# Side-chain swaps in a minibinder against Fe2+ transport system protein A

The starting design was an 88-residue minibinder that laid a strand and a helix against Fe2+ transport system protein A from Eubacteriales.

Target sequence, possibly one domain of the protein: MMTLDKVRRGDMIKIVSIGSAGIKENALRMGINEGAVLTCAEVIPAGPVVLGKHRQEIAIGRNLARSINVELLARVGEARSVNSKLSGEPC

Starting binder: GPELEKELRYLFRFLFNIITKIEKGKISKKEVKEAIKSEKKKFPDNKFLQKILRRIERFLLDVIEGKKPDDVMFAVNLKDNTIKMSAQ

A model of the two together, with the target as the first chain:
Amino acid sequence: MMTLDKVRRGDMIKIVSIGSAGIKENALRMGINEGAVLTCAEVIPAGPVVLGKHRQEIAIGRNLARSINVELLARVGEARSVNSKLSGEPC
Amino acid sequence: GPELEKELRYLFRFLFNIITKIEKGKISKKEVKEAIKSEKKKFPDNKFLQKILRRIERFLLDVIEGKKPDDVMFAVNLKDNTIKMSAQ
Repeated sequence: MMTLDKVRRGDMIKIVSIGSAGIKENALRMGINEGAVLTCAEVIPAGPVVLGKHRQEIAIGRNLARSINVELLARVGEARSVNSKLSGEPC
Repeated sequence: GPELEKELRYLFRFLFNIITKIEKGKISKKEVKEAIKSEKKKFPDNKFLQKILRRIERFLLDVIEGKKPDDVMFAVNLKDNTIKMSAQ
């Protein structure tokens, strides 16, 4: 588990927890809730993290991203990673 | 559709390029305004992108002025072109 500011472009992530109750309520208004699955569309250095979901693009500032915990579900280029090997197929 | 997503990602990259210049002290408020004006000319018939560019300009001018706005979320729905913004 990691914070949203650590994700990379192409990562598929699940929102695990969102900081304080006020931040959580604002995120819900924007369509971000705990349990939501999103893809990282872009990571702008010193700028926002851009998430994509269906036809929605959501840019999240870096300070806010540090208070959002996520689970990495998939990462581009790691299909042959330890996780793929542990799911039982030889590479 | 897919053209709008590409244009939106282009504008976020443009935002990044300007922020980097601001951090290095290599761009002035006047130059930011001219850059935004130039980008608006690339999308003359797209009022939605023009609206996004105005909000980007406001954010960049705040960064130059040393303001530290609360973190901002932008949600852009590409089916109905709605924009939601939250500042904390």

All structures and binding outcomes here were computed, and none was measured.

The binder's first strand paired with a target strand, with backbone hydrogen bonds running from binder V72, F74, V76 and L78 to target G61, A59, E57 and R55, respectively. Binder M73 and A75 lay against the target's helical M30. On the binder's first helix, F12 covered target V50 and A59, while R9 and R13 formed salt bridges with target E57 and E42.

## Round 1: M73R/F74E/V76L

Predicted affinity after M73R/F74E/V76L stood below that of the starting design, which remained the lead. Binder M73 had nestled among target A27, M30, I60 and L64, where arginine's charge would plausibly be costly to bury. The variant could not be placed reliably, so its contacts were unknown.

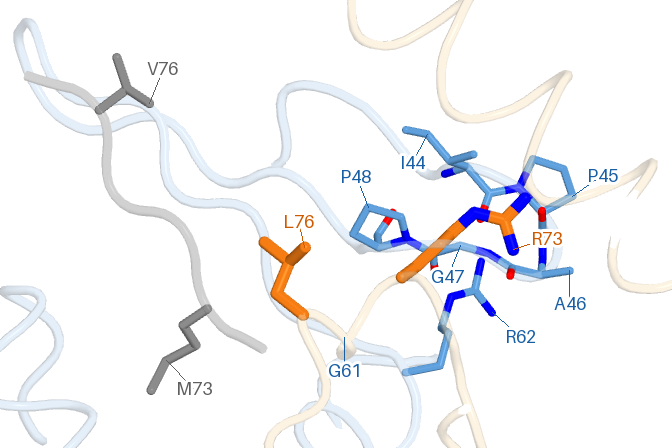
M73R and V76L overlaid on the earlier pose near target I44, P48 and R62, with old side chains gray, new ones orange and target residues blue. Here and below, any dashes link polar atoms that lie close in one sampled model; a bond that most other predictions lack is treated as absent in the text.

## Round 2: D71G/V76Q/K84Q

Introducing D71G/V76Q/K84Q impaired predicted binding, and the swaps were dropped. Binder D71 had rested on target L64, and binder K84 on target M30. No dependable pose emerged, though glycine's flexibility and the loss of a strand-favoring valine may have loosened the pairing segment.

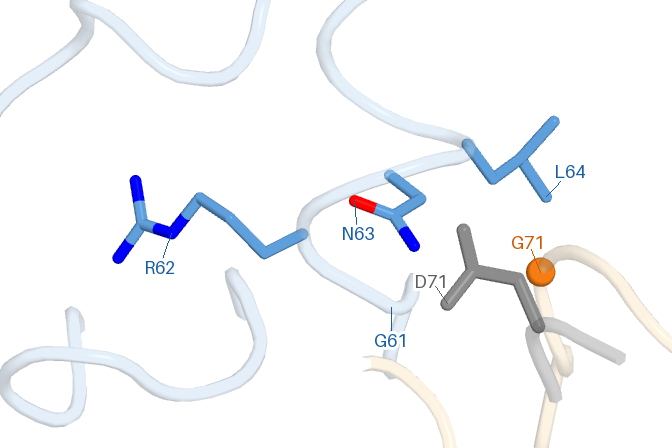
D71G beside target G61, R62, N63 and L64.

## Round 3: R13M/V72M/Q88M

The R13M/V72M/Q88M variant was predicted to bind better and became the current lead. Binder position 13 traded its salt bridge for contact with target I44, and position 72 kept its backbone bond. Binder M88 replaced a hydrogen bond to target N26 with packing across G22, I23, N26 and L64. Binder D70 also gained backbone bonds to target N63 and L64. Either added nonpolar contact or longer pairing could have helped.

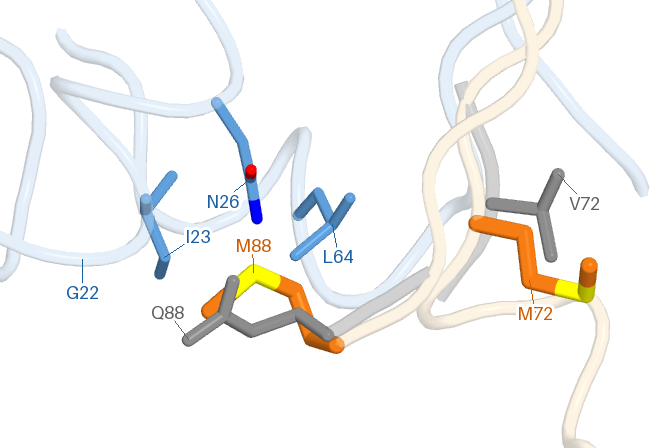
Q88M and V72M with target G22, I23, N26 and L64.

## Round 4: F12L/D70H/M73L

Modelled affinity after F12L/D70H/M73L fell far below that of the current lead, which was kept. Binder F12 had covered target V50, E57 and A59, and binder M73 had reached between the target's helix and strand. Leucine may have matched neither the broad ring nor the flexible methionine, but the variant's placement was too uncertain to tell.

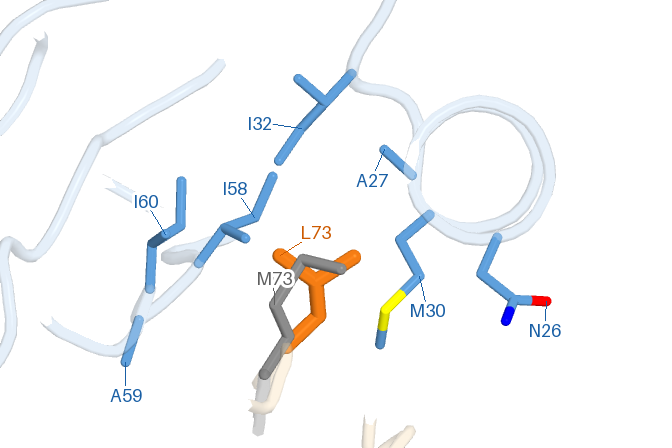
M73L among target N26, A27, M30 and I60.

## Round 5: R9Y/M85W/M88S

R9Y/M85W/M88S greatly impaired computed binding and was discarded. It removed binder R9's charge, which had paired with target E57, shortened binder M88, and added bulk where binder M85 had grazed target M30. Without a trustworthy pose, the cause remained open.

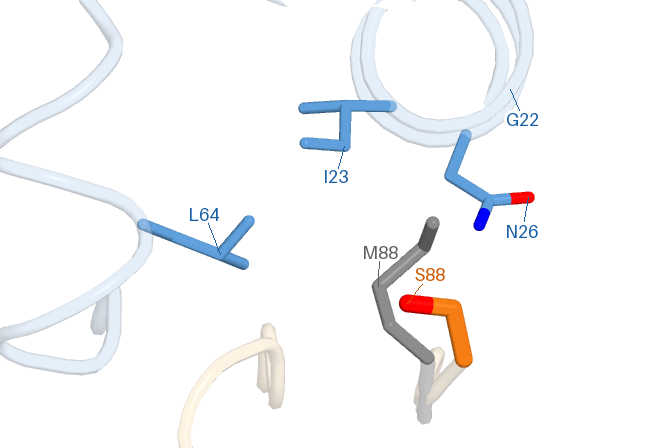
M88S near target G22, I23, N26 and L64.

## Round 6: A75I/L78Y/M85I

The A75I/L78Y/M85I variant was expected to bind worse and was set aside. Binder A75 had fitted against target M30 and I58, and binder L78 against target R55. Branched isoleucine may have crowded the alanine site, although the model settled on no clear arrangement.

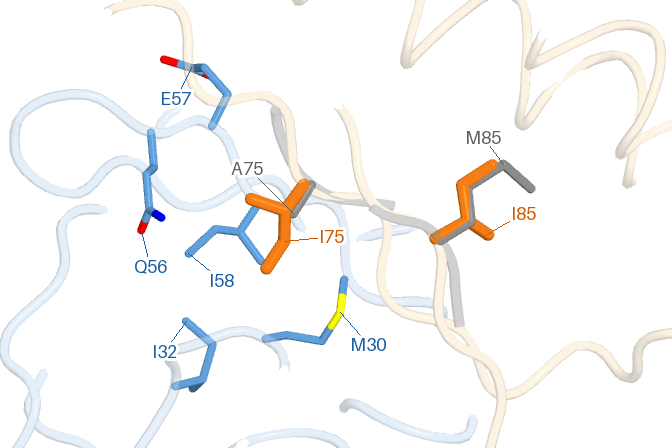
A75I and M85I with target M30, I32 and I58.

## Round 7: D71N/A75S/M88N

Predicted affinity after D71N/A75S/M88N stood far above that of the current lead, and all three swaps were carried forward. Binder S75 kept alanine's contacts, but N71 lost the hydrogen bond to target N63, and binder N88 had no stable partner.

The gains lay along the binder's helix: F16 met target V50, I19 met target P48, and E23 hydrogen-bonded to the target's R62 backbone. Binder R9's salt bridge and M13's packing disappeared. A reseated helix may explain the improvement, though no single swap could be credited.

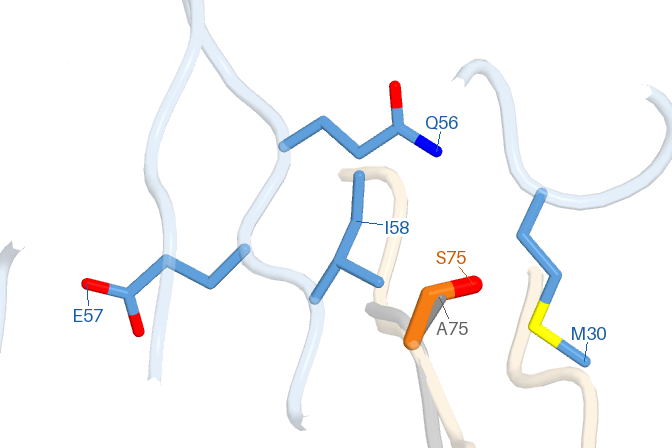
A75S beside target M30, Q56, E57 and I58.

## Round 8: E5I/S75R/L78I

Introducing E5I/S75R/L78I severely weakened predicted binding, leaving the lead unchanged. Isoleucine could not sustain binder E5's salt bridge to target R55, and arginine was probably too large for serine's place against target M30 and I58. No reliable pose was available to check this.

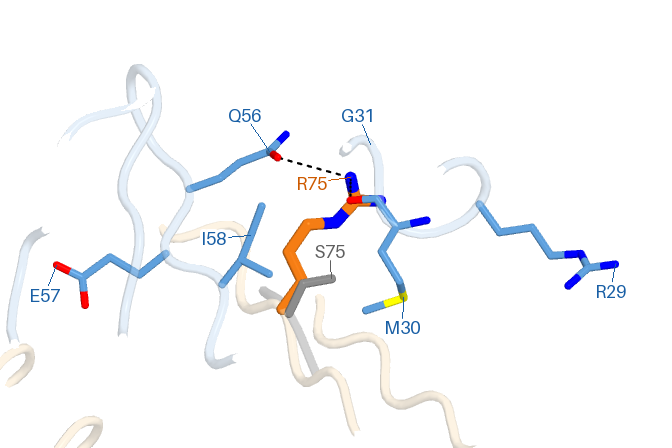
S75R near target R29, M30 and I58.

## Round 9: D70V/S75W/K79W

The D70V/S75W/K79W variant bound far worse in the model and was not kept. Binder D70 and K79 had leaned on target N63 and R55, at opposite ends of the pairing. The new contacts were unresolved, but tryptophan at binder position 75 again suggested crowding.

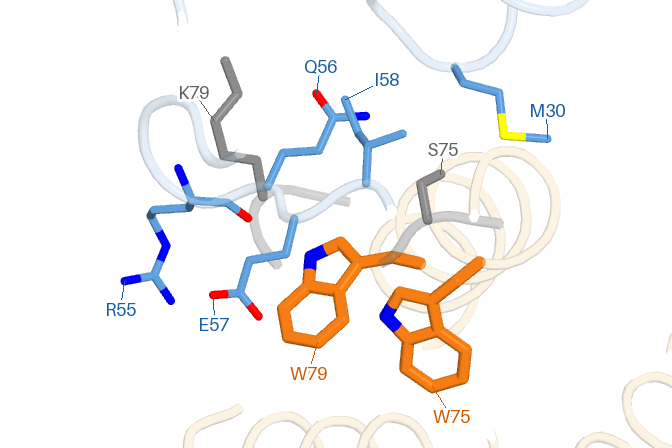
S75W and K79W overlaid on the earlier pose near target M30, R55 and I58.

## Round 10: F16Y/S75E/S86G

Computed affinity after F16Y/S75E/S86G lay far below that of the current lead, which stayed. Binder F16 had covered target I44, P48 and V50, and binder S86 had hydrogen-bonded to target N26. The variant had no well-defined placement; bringing a hydroxyl and a carboxylate to nonpolar surfaces may have compounded the loss of that bond.

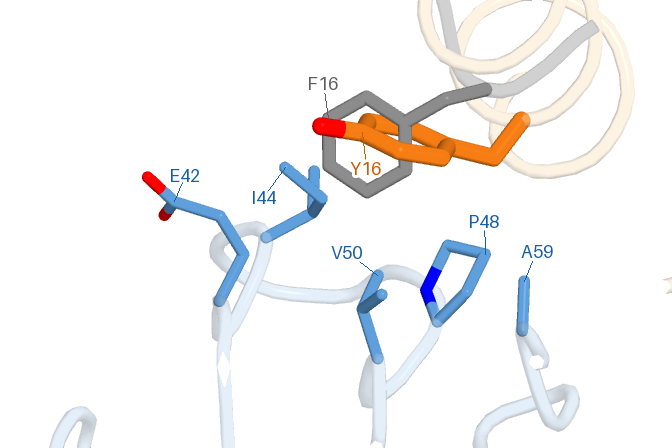
F16Y with target E42, I44, P48 and V50.

## Round 11: E5K/T20Q/F74L

E5K/T20Q/F74L sharply reduced predicted binding and was dropped. Reversing the charge at binder position 5 broke the salt bridge to target R55, while binder Q20 only brushed target A46. Binder L74 kept its backbone bond to target A59 but lost the ring's packing there. Binder F16, I19 and E23 also lost contacts, suggesting that the helix had shifted.

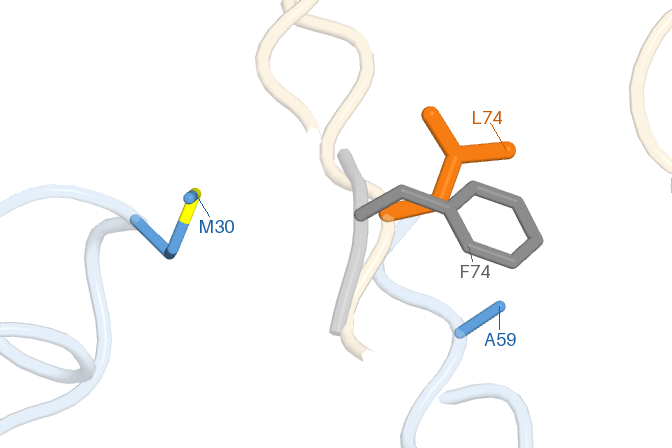
F74L beside target M30 and A59.

## Round 12: T20V/F74V/L78Y

The T20V/F74V/L78Y variant was predicted to bind worse, so the lead held. Binder V20 gained packing on target I44, and binder Y78 added a hydrogen bond to target E57. However, binder V74 no longer packed against target A59, nor binder M73 against target I60. Such losses along the strand apparently outweighed the additions.

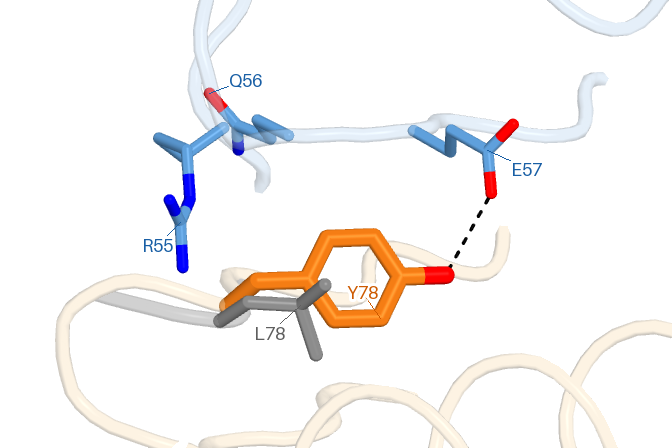
L78Y beside target R55, Q56 and E57.

## Round 13: E3L/E23S/K26E

Modelled affinity after E3L/E23S/K26E rose far above that of the current lead, which this variant replaced. Binder positions 3 and 26 made no lasting target contact before or after. Binder S23 gave up glutamate's contacts with target G47 and R62 and merely skimmed A46.

Elsewhere, binder D70 regained its backbone bond to target N63, binder N71 settled against the same residue, and binder M72 reached target P48. The smaller serine may have let this end seat more closely, but the contacts offered no direct explanation.

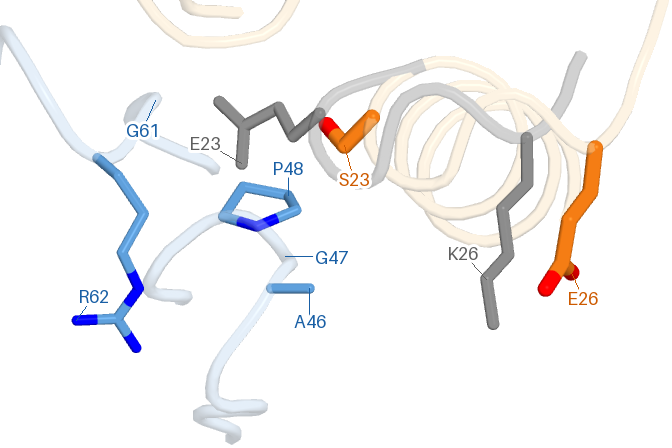
E23S and K26E with target A46, G47, P48 and R62.

## Round 14: F12W/V76R/N88I

Introducing F12W/V76R/N88I greatly impaired expected binding, and the swaps were discarded. Binder F12 had spanned target V50, E57, I58 and A59, with binder V76 also against E57. Larger residues may have overfilled this region, and isoleucine could not reproduce binder N88's hydrogen bond to target N26. The resulting geometry was uncertain.

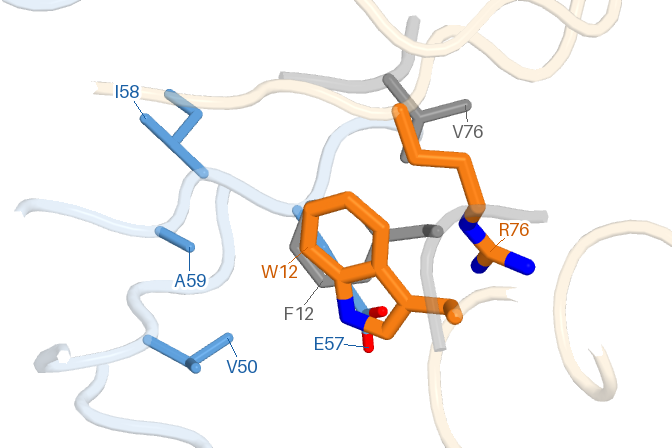
F12W and V76R near target V50, E57, I58 and A59.

## Round 15: E5Q/R55D/M72V

The E5Q/R55D/M72V variant was computed to bind far worse and was not adopted. Binder Q5 exchanged the salt bridge with target R55 for a hydrogen bond to target E57. Binder V72 kept its backbone bond but lost contact with target P48. Either loss could have mattered. The binder's own position 55 had no steady target partner in either form.

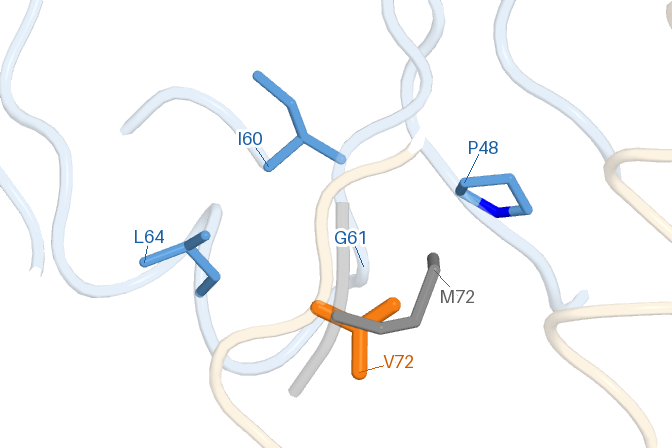
M72V with target P48, I60, G61 and L64.

## Round 16: K24N/F74N/L78R

Predicted affinity after K24N/F74N/L78R stood far below that of the current lead, which was retained. Binder K24, F74 and L78 had lain against target A46, A59 and R55, respectively. No credible pose formed, perhaps because the asparagines offered less packing surface and the new arginine faced another positive charge.

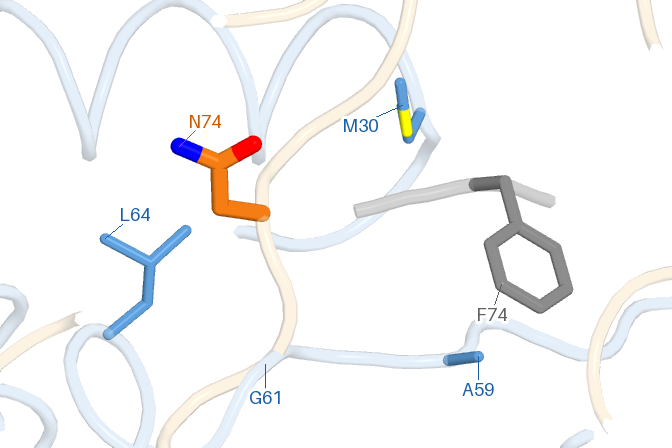
F74N overlaid on the earlier pose near target M30, A59 and G61.

## Round 17: F12T/F16L/F74Y

F12T/F16L/F74Y strongly impaired modelled binding and was set aside. Binder T12 kept only a glancing contact with target E57. Binder L16 still reached target I44, P48 and V50, and binder Y74 preserved both bonding and packing with target A59. Losing the ring at position 12 was therefore the likeliest cause, though it was not isolated.

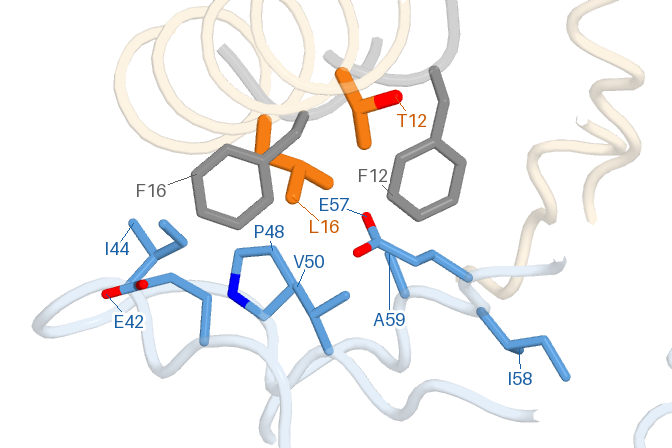
F16L and F12T with target I44, P48, V50 and E57.

## Round 18: E5G/F12W/N71L

The E5G/F12W/N71L variant was predicted to bind far worse, and the lead stood. Glycine removed binder E5's salt bridge and may have destabilized the helix, while leucine replaced binder N71 beside the polar target N63. Tryptophan again may have fitted poorly at position 12, although no firm pose showed this.

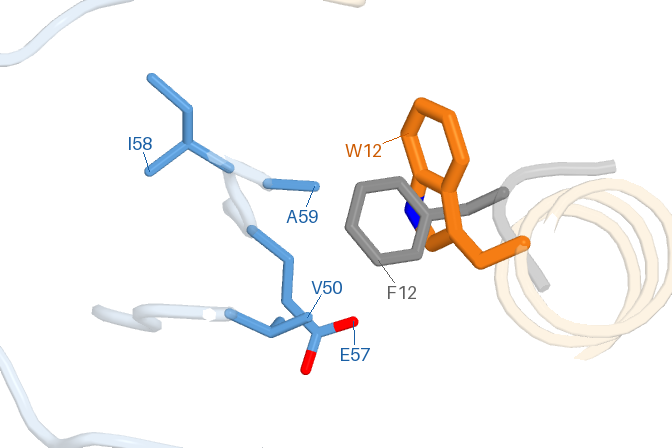
F12W overlaid on the earlier pose near target V50, E57, I58 and A59.

## The final design

The best design carried E3L/R13M/E23S/K26E/D71N/V72M/A75S/Q88N, accumulated in rounds 3, 7 and 13. Its interface was confidently modelled, and its predicted binding far exceeded that of the starting design.

Final binder: GPLLEKELRYLFMFLFNIITKISKGEISKKEVKEAIKSEKKKFPDNKFLQKILRRIERFLLDVIEGKKPDNMMFSVNLKDNTIKMSAN

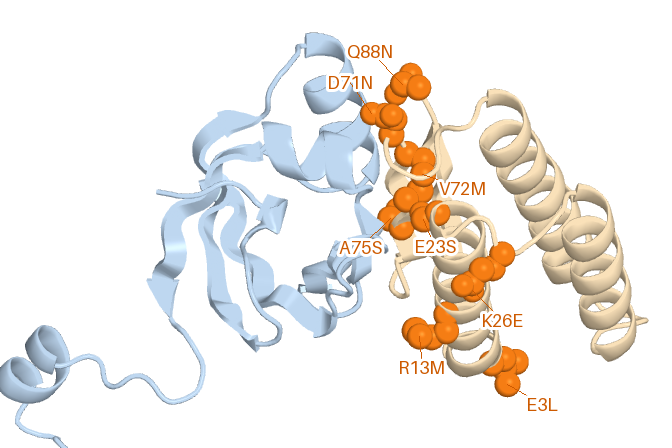
The final complex, with the target pale blue, the binder pale orange and side chains that differ from the start as orange spheres.

## What this target wants from a binder

The predictions favored backbone pairing between binder positions 70 to 78 and the target stretch from R55 to L64. Along it, they favored methionine at 72 against target P48, methionine at 73 against target A27, M30 and I60, an aromatic ring at 74 over target A59, and a small residue at 75 beside target M30 and I58.

On the binder's helix, they favored phenylalanines at 12 and 16 over the nonpolar patch around target V50, with glutamate at 5 facing target R55. Polar binder S86 and N88 supplied hydrogen bonds to target N26.

Predicted binding fell whenever a variant put a large residue at binder position 75, replaced F12 or M73, removed the ring at 74 or lost the negative charge at 5. Because swaps always came in groups, each of these cautions remains an inference.